Redesigning a minibinder against Dietzia Mas1a

The target is the Mce-associated protein Mas1a from an unclassified Dietzia.

Target sequence: QRQLVEVRSDHREDELRRSAAEDATRLVVQLASYDHADVDANIEAVVAESTPEFADRYREVSEGLRELLANGQGTSTGTVTHAGVQSVDTERAVVLVFLDQEITNVTVPEGRVDASRMVVTLVRGGNRWLLDSAELA

Starting binder sequence: SDDEEKKKLRNIALIIAGARLPPLNMIDDDDDLEKNPFFKKLVKILSKILKVPEEEVKKMLKEAKKKIPPQ

Predicted complex (target, then binder):
Amino acid sequence: QRQLVEVRSDHREDELRRSAAEDATRLVVQLASYDHADVDANIEAVVAESTPEFADRYREVSEGLRELLANGQGTSTGTVTHAGVQSVDTERAVVLVFLDQEITNVTVPEGRVDASRMVVTLVRGGNRWLLDSAELA
Amino acid sequence: SDDEEKKKLRNIALIIAGARLPPLNMIDDDDDLEKNPFFKKLVKILSKILKVPEEEVKKMLKEAKKKIPPQ
Repeated sequence: QRQLVEVRSDHREDELRRSAAEDATRLVVQLASYDHADVDANIEAVVAESTPEFADRYREVSEGLRELLANGQGTSTGTVTHAGVQSVDTERAVVLVFLDQEITNVTVPEGRVDASRMVVTLVRGGNRWLLDSAELA
Repeated sequence: SDDEEKKKLRNIALIIAGARLPPLNMIDDDDDLEKNPFFKKLVKILSKILKVPEEEVKKMLKEAKKKIPPQ
């Protein structure tokens, strides 16, 4: 039946699109949420849902900056205000994410909110999305 | 590819530096930015991680600063 095939295809694409937006949102919040007193919590949260290649690079940069991060005494809390799926299929998704971060550190102990935009690329791993790249837009 | 891996490192470095270190976007004058002690340390460390000259890192950070507008 033509209508049944179209409904199944629409349902599959809708599920992929919805899950990509949900996973990108969660991953961006993890990327943007950080406490200098527990750098490993951020690293573990991000790498748990990343491709091996992204996870390795994320660890590498985070380890290289560990002492500078500790000295900056930074915290941040990320909130995603909007997310838009630019493209999605069974293997890959590209999601544009609008992010607010509430940040404190040695130079802004009173805190401030920074607005930014990220483009994240997710790849399908089993039945979930894995973070493969993230870029400030 | 090797270029894509370098791009991933660069993008991760900018995400971390943009939000977790003393804010680069609070210093508008590039000459004053280059005198800042956190900026100097960041440039040195990223030069080692990214395996590029410090001048290239400075350029990268100044360009990224434009993507993080003040509140």

All structures and binding effects here are computed rather than measured, and may be mistaken.

What does A19F+P69R do to the starting binder?

Prediction: Computed binding goes up, and this mutant becomes the current lead. Where A19 hardly reached the target, F19 nestles against target A32, L99, Q101, M118 and L136, while R69 adds a backbone-to-backbone hydrogen bond with target A115. Filling that largely hydrophobic pocket plausibly helps, though neither replacement is tested alone.

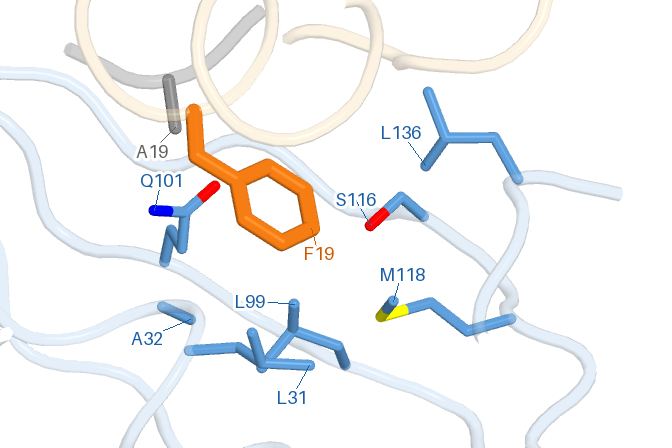
A19F near target L99, M118 and L136, with the old side chain gray, the new one orange and target residues blue. Only one of the repeated predictions is pictured each time, with dashes for its possible hydrogen bonds; the text goes by what most predictions agree on, which may be fewer bonds.

What about A64V+K67N, in the binder's fourth helix?

Prediction: The pair is predicted to be tolerated, without gain, so the lead stays. V64 only grazes target L136, as alanine did, and N67 keeps target A137 while losing L136.

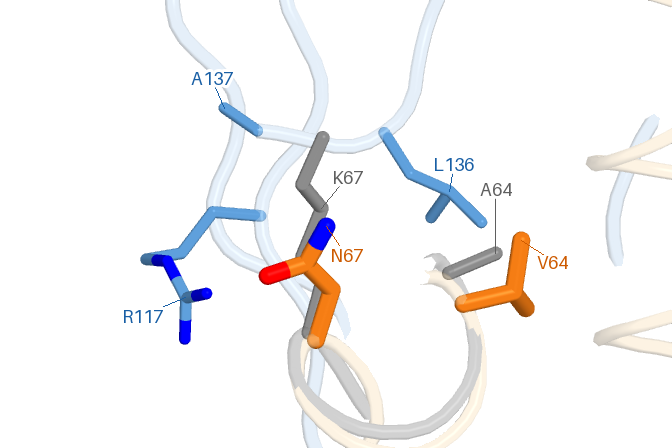
K67N and A64V beside target R117, L136 and A137.

How does L9N+I15V+R69M fare?

Prediction: Predicted binding is weaker. L9 lay against target R57, E60 and V61; N9 hydrogen-bonds to R57 but leaves the other two. V15 still meets target M118 and A134, and M69 keeps the backbone bond, so reduced nonpolar contact around target V61 is a possible cause.

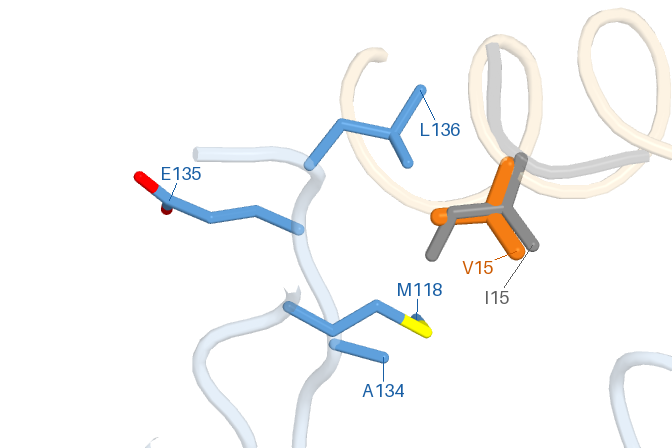
I15V beside target M118, A134 and E135.

What follows from N11Q+K41E+L42Y?

Prediction: Computed binding goes down. Q11 retains a hydrogen bond to target E135 but loses the accompanying packing. E41 and Y42 still touch target L68, yet tyrosine gives up leucine's contact with target L65. This leucine-rich surface may prefer an aliphatic partner, although the charge reversal could also matter.

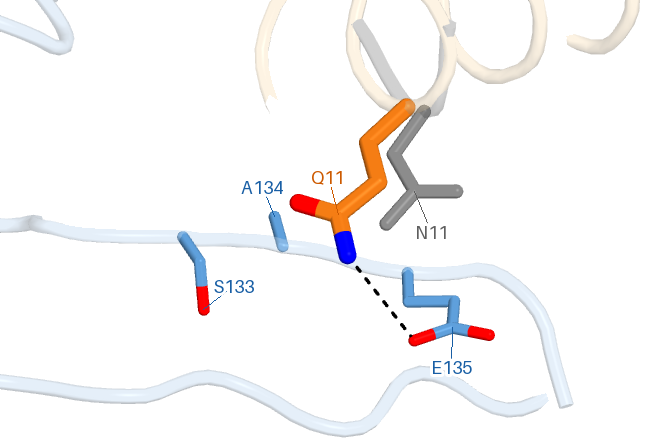
N11Q beside target S133, A134 and E135.

What happens with R20K+N25Q+M26G?

Prediction: Predicted binding is stronger, and these replacements join A19F+P69R in the current lead. K20 keeps arginine's hydrogen bonds to target N42 and Y58, losing the one to L31. Q25 trades a backbone bond to target R112 for bonds to N105 and T107 and contact with I103. G26 sheds methionine's packing, while binder P22 gains contact with target G72, V106 and T107. The loop seems to settle more closely, perhaps helped by glycine's flexibility, but the credit belongs to the set.

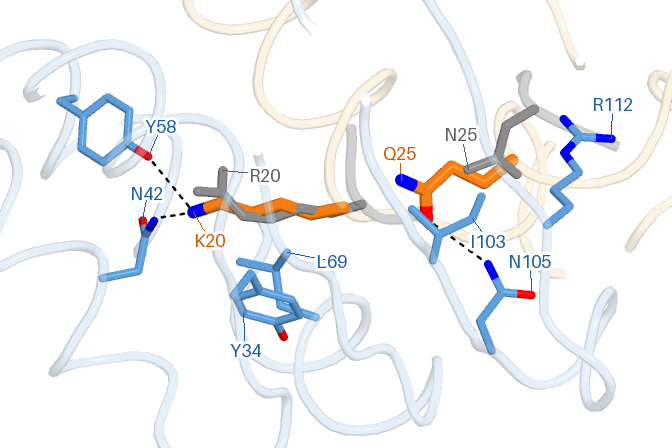
R20K and N25Q with target Y34, N42, Y58, I103 and N105.

Does I12L+F19Y change anything?

Prediction: Computed binding holds about level, and the lead is kept. L12 preserves contact with target F54, R57 and Y58 but not V61. Y19 occupies phenylalanine's pocket and adds a hydrogen bond to target S116, with no net benefit for the pair.

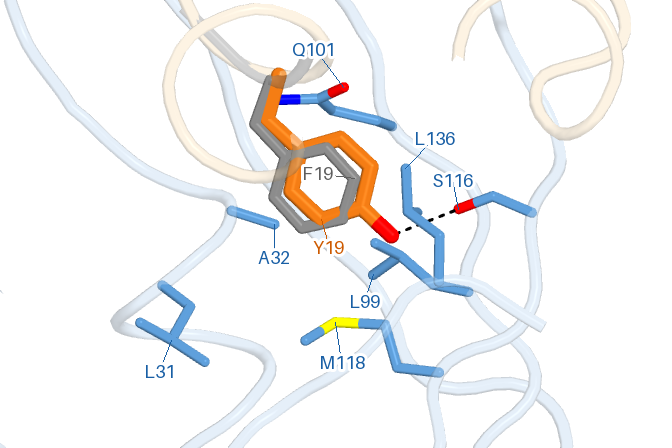
F19Y among target A32, L99, Q101, S116 and M118.

How does K8F+F38H+R69K compare?

Prediction: It is expected to bind about as well, and is not adopted. F8 exchanges a salt bridge with target D132 for packing against E53, F54 and R57. H38 largely loses phenylalanine's hold on target L68, N71 and G72, while K69 keeps the backbone bond. Gains and losses may cancel.

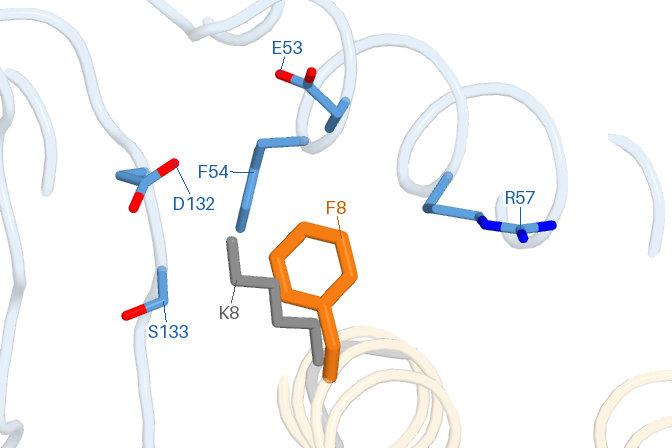
K8F near target E53, F54, R57 and D132.

What does E5Y+N11G+A13P do in the first helix?

Prediction: It is predicted to be severely damaging. Y5 finds no lasting partner, G11 loses its packing against target E135, and P13 only skims target R57. Glycine and proline both destabilize helices, so the likely problem is disruption of the binder's main contact helix.

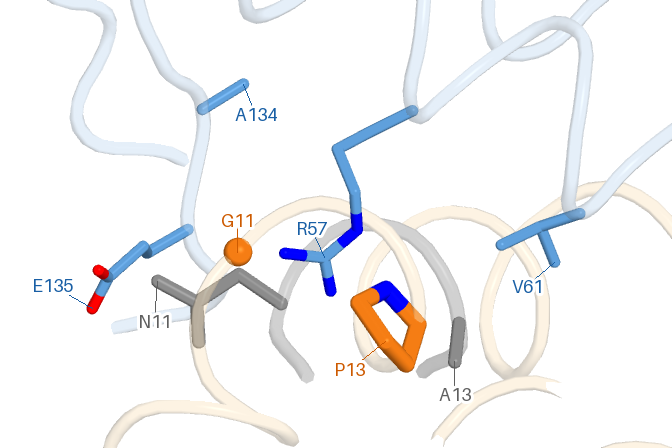
N11G and A13P with target R57, V61, A134 and E135.

And I15R+L42K?

Prediction: This mutant is expected to be a far weaker binder. In the lead, I15 rests on target M118 and A134, and L42 on target L65 and L68. The mutant cannot be placed reliably, so its contacts are unknown, but burying positive charges in these hydrophobic patches would probably be costly.

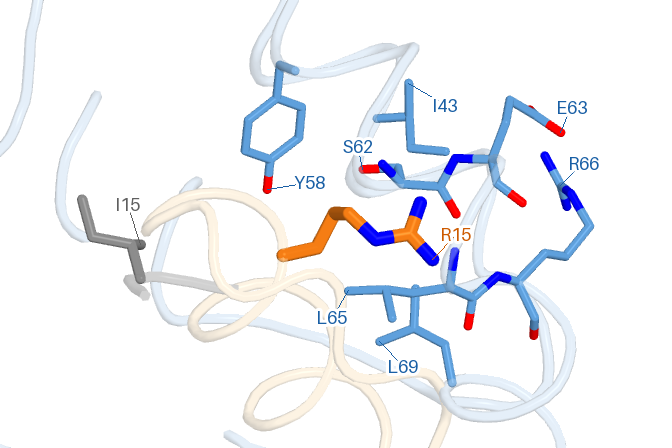
I15R laid onto the earlier design's pose, with target Y58, S62, L65 and L69.

What comes of I15L+F19L+R69P?

Prediction: Predicted binding is essentially unchanged, leaving the lead in place. L15 keeps target A134 but loses M118. L19 covers less of the pocket, touching target L31 and M118, and P69 loses the backbone bond. New hydrogen bonds, including binder Q25 to target Y34, may compensate.

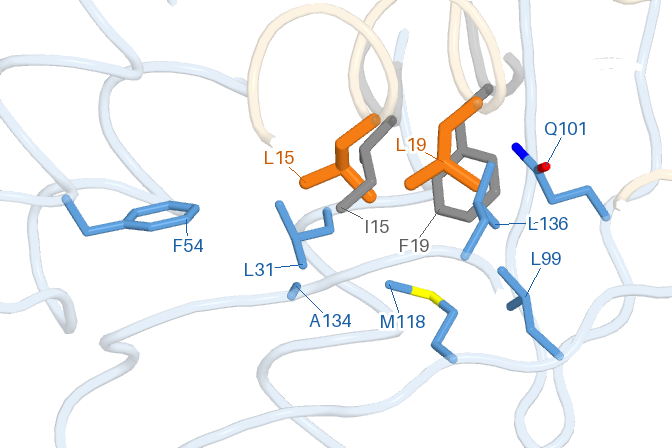
F19L and I15L among target L31, Q101, M118 and A134.

Does N11H+I15M shift binding?

Prediction: Both together are predicted to be tolerated, but do not displace the lead. H11 lies against target E135 as asparagine did. M15 keeps isoleucine's partners and also reaches target L31 and Y58, suggesting room for a longer nonpolar chain.

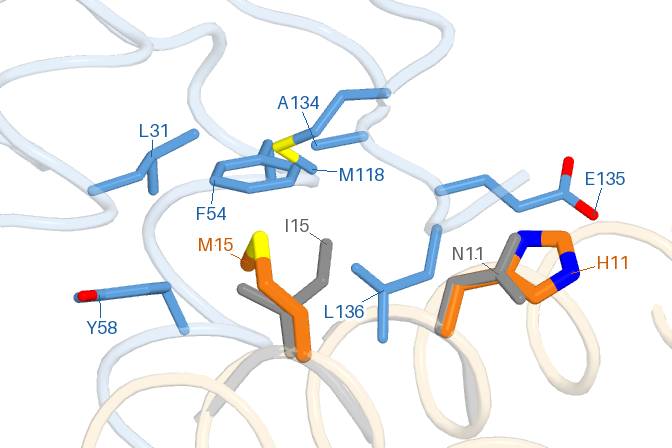
I15M and N11H with target L31, Y58, M118 and E135.

What is the effect of E5S+K20L+L21R?

Prediction: A weaker binder is expected. S5 removes a close approach of like charges with target E53. However, L20 cannot make lysine's hydrogen bonds to target N42 and Y58, and R21 abandons leucine's packing against target L68 and L69. These losses probably outweigh any electrostatic relief.

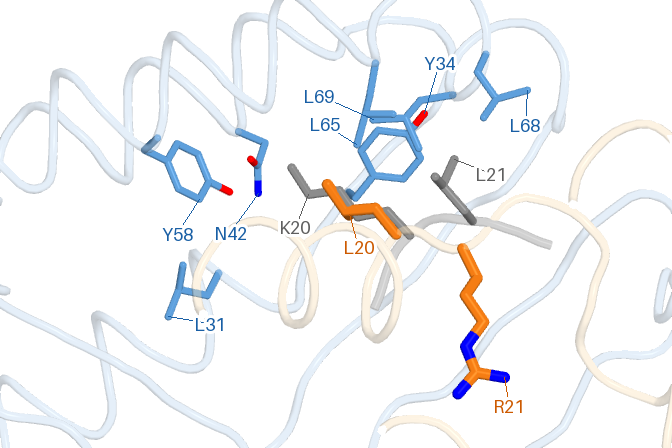
K20L and L21R near target N42, Y58, L68 and L69.

Where does K8R+F19Y land?

Prediction: Computed binding stays about the same, as does the choice of lead. R8 preserves the salt bridge to target D132 and adds a bond to its backbone, while Y19 again bonds to target S116. Extra hydrogen bonds may gain little when they replace bonds to water.

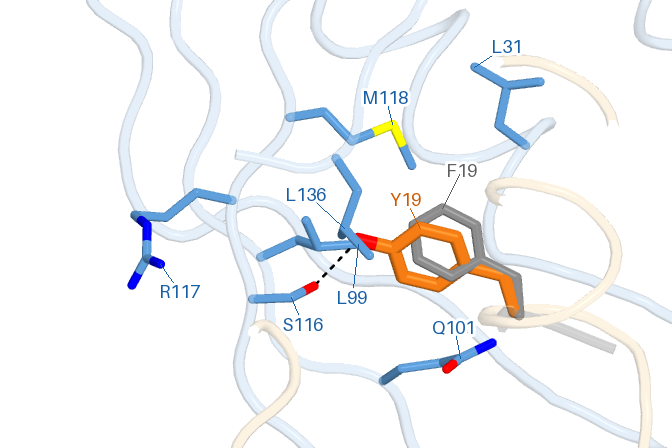
F19Y beside target Q101, S116, M118 and L136.

What about I12W+I68A?

Prediction: Computed binding goes down sharply. W12 still meets target F54, R57 and Y58 but loses V61, and A68 gives up isoleucine's packing against target D114 and L136. Since the tolerated I12L mutant also lost that valine contact, tryptophan's bulk or the shortened side chain at binder position 68 seems a likelier cause.

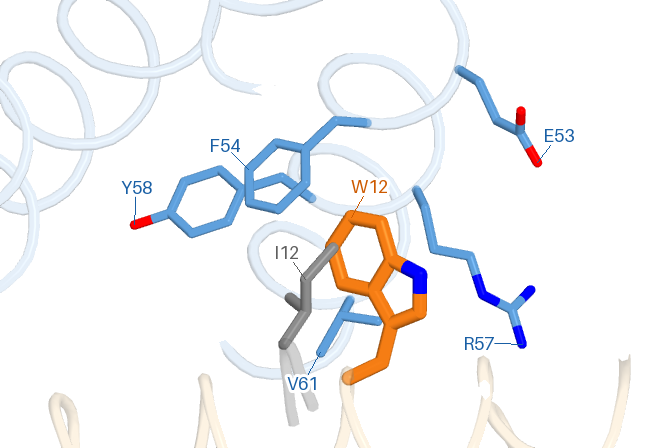
I12W against target F54, R57, Y58 and V61.

How does N11T+K41I+K67P turn out?

Prediction: Predicted binding is much weaker. T11 and I41 keep their respective target partners, E135 and L68, but P67 loses target L136 and A137. Binder P22 and Q25 also lose backbone bonds to target T107 and N105. Proline may distort the fourth helix, though the contacts do not single out a cause.

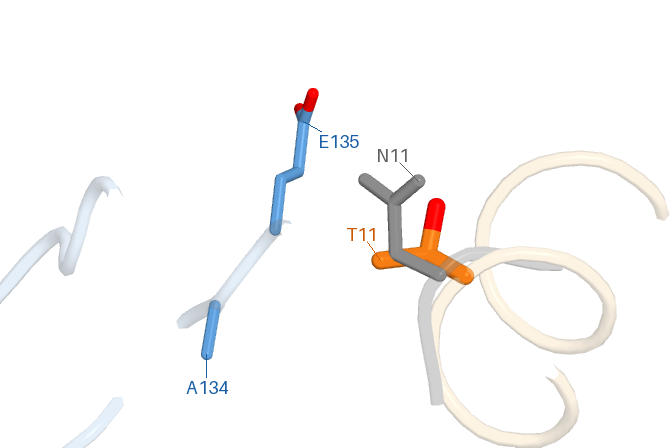
N11T beside target A134 and E135.

What does K20E+D28Y do?

Prediction: The pair is predicted to be damaging. E20 retains target Y34 and Y58 but loses N42 and L69. Y28 replaces a salt bridge to target R112 with packing there and a hydrogen bond to D114, while binder P22 loses target V106 and T107. Either replacement could be loosening the loop.

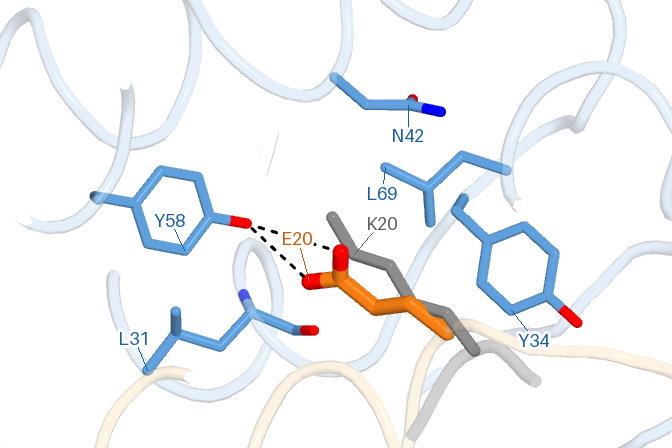
K20E among target Y34, N42, Y58 and L69.

Which design is best overall?

It is A19F+R20K+N25Q+M26G+P69R, whose predicted binding is far stronger than the starting binder's and whose interface is modelled with confidence.

Final sequence: SDDEEKKKLRNIALIIAGFKLPPLQGIDDDDDLEKNPFFKKLVKILSKILKVPEEEVKKMLKEAKKKIRPQ

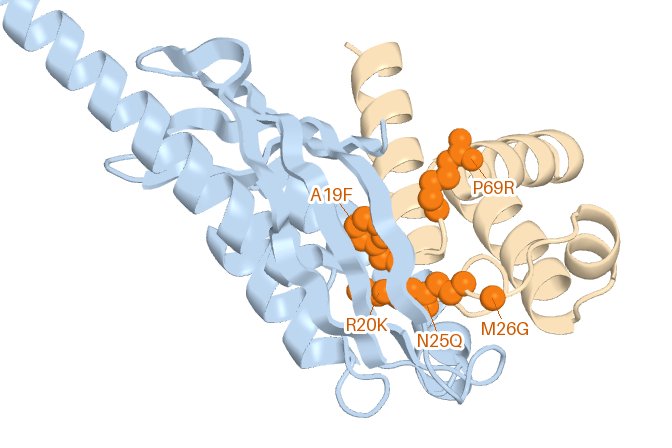
The final complex, with the target pale blue, the binder pale orange and side chains that differ from the start as orange spheres.

What does this target want from a binder?

The predictions favor a hydrophobic face on the first helix: medium-sized aliphatic residues at binder positions 12 and 16 against the target helix bearing Y58, isoleucine, leucine or methionine at 15, and phenylalanine, tyrosine or leucine at 19 near target M118. Binder L21, L42 and I45 extend this nonpolar surface over target L65, L68 and L69.

Around that core, they favor lysine or arginine at binder position 20 bonding to target N42 and Y58, and a loop with P22, Q25 and G26 beside target N105 and T107. Binder D28 pairs with target R112 and binder I68 with target L136, while position 69 bonds through its backbone and accepts varied side chains.

Because every mutant combines replacements, the warnings are inferences: avoid proline or glycine within the contact helices, charges at binder positions 15, 21 and 42, tryptophan at 12 together with alanine at 68, and loss of the hydrogen bonds at 20.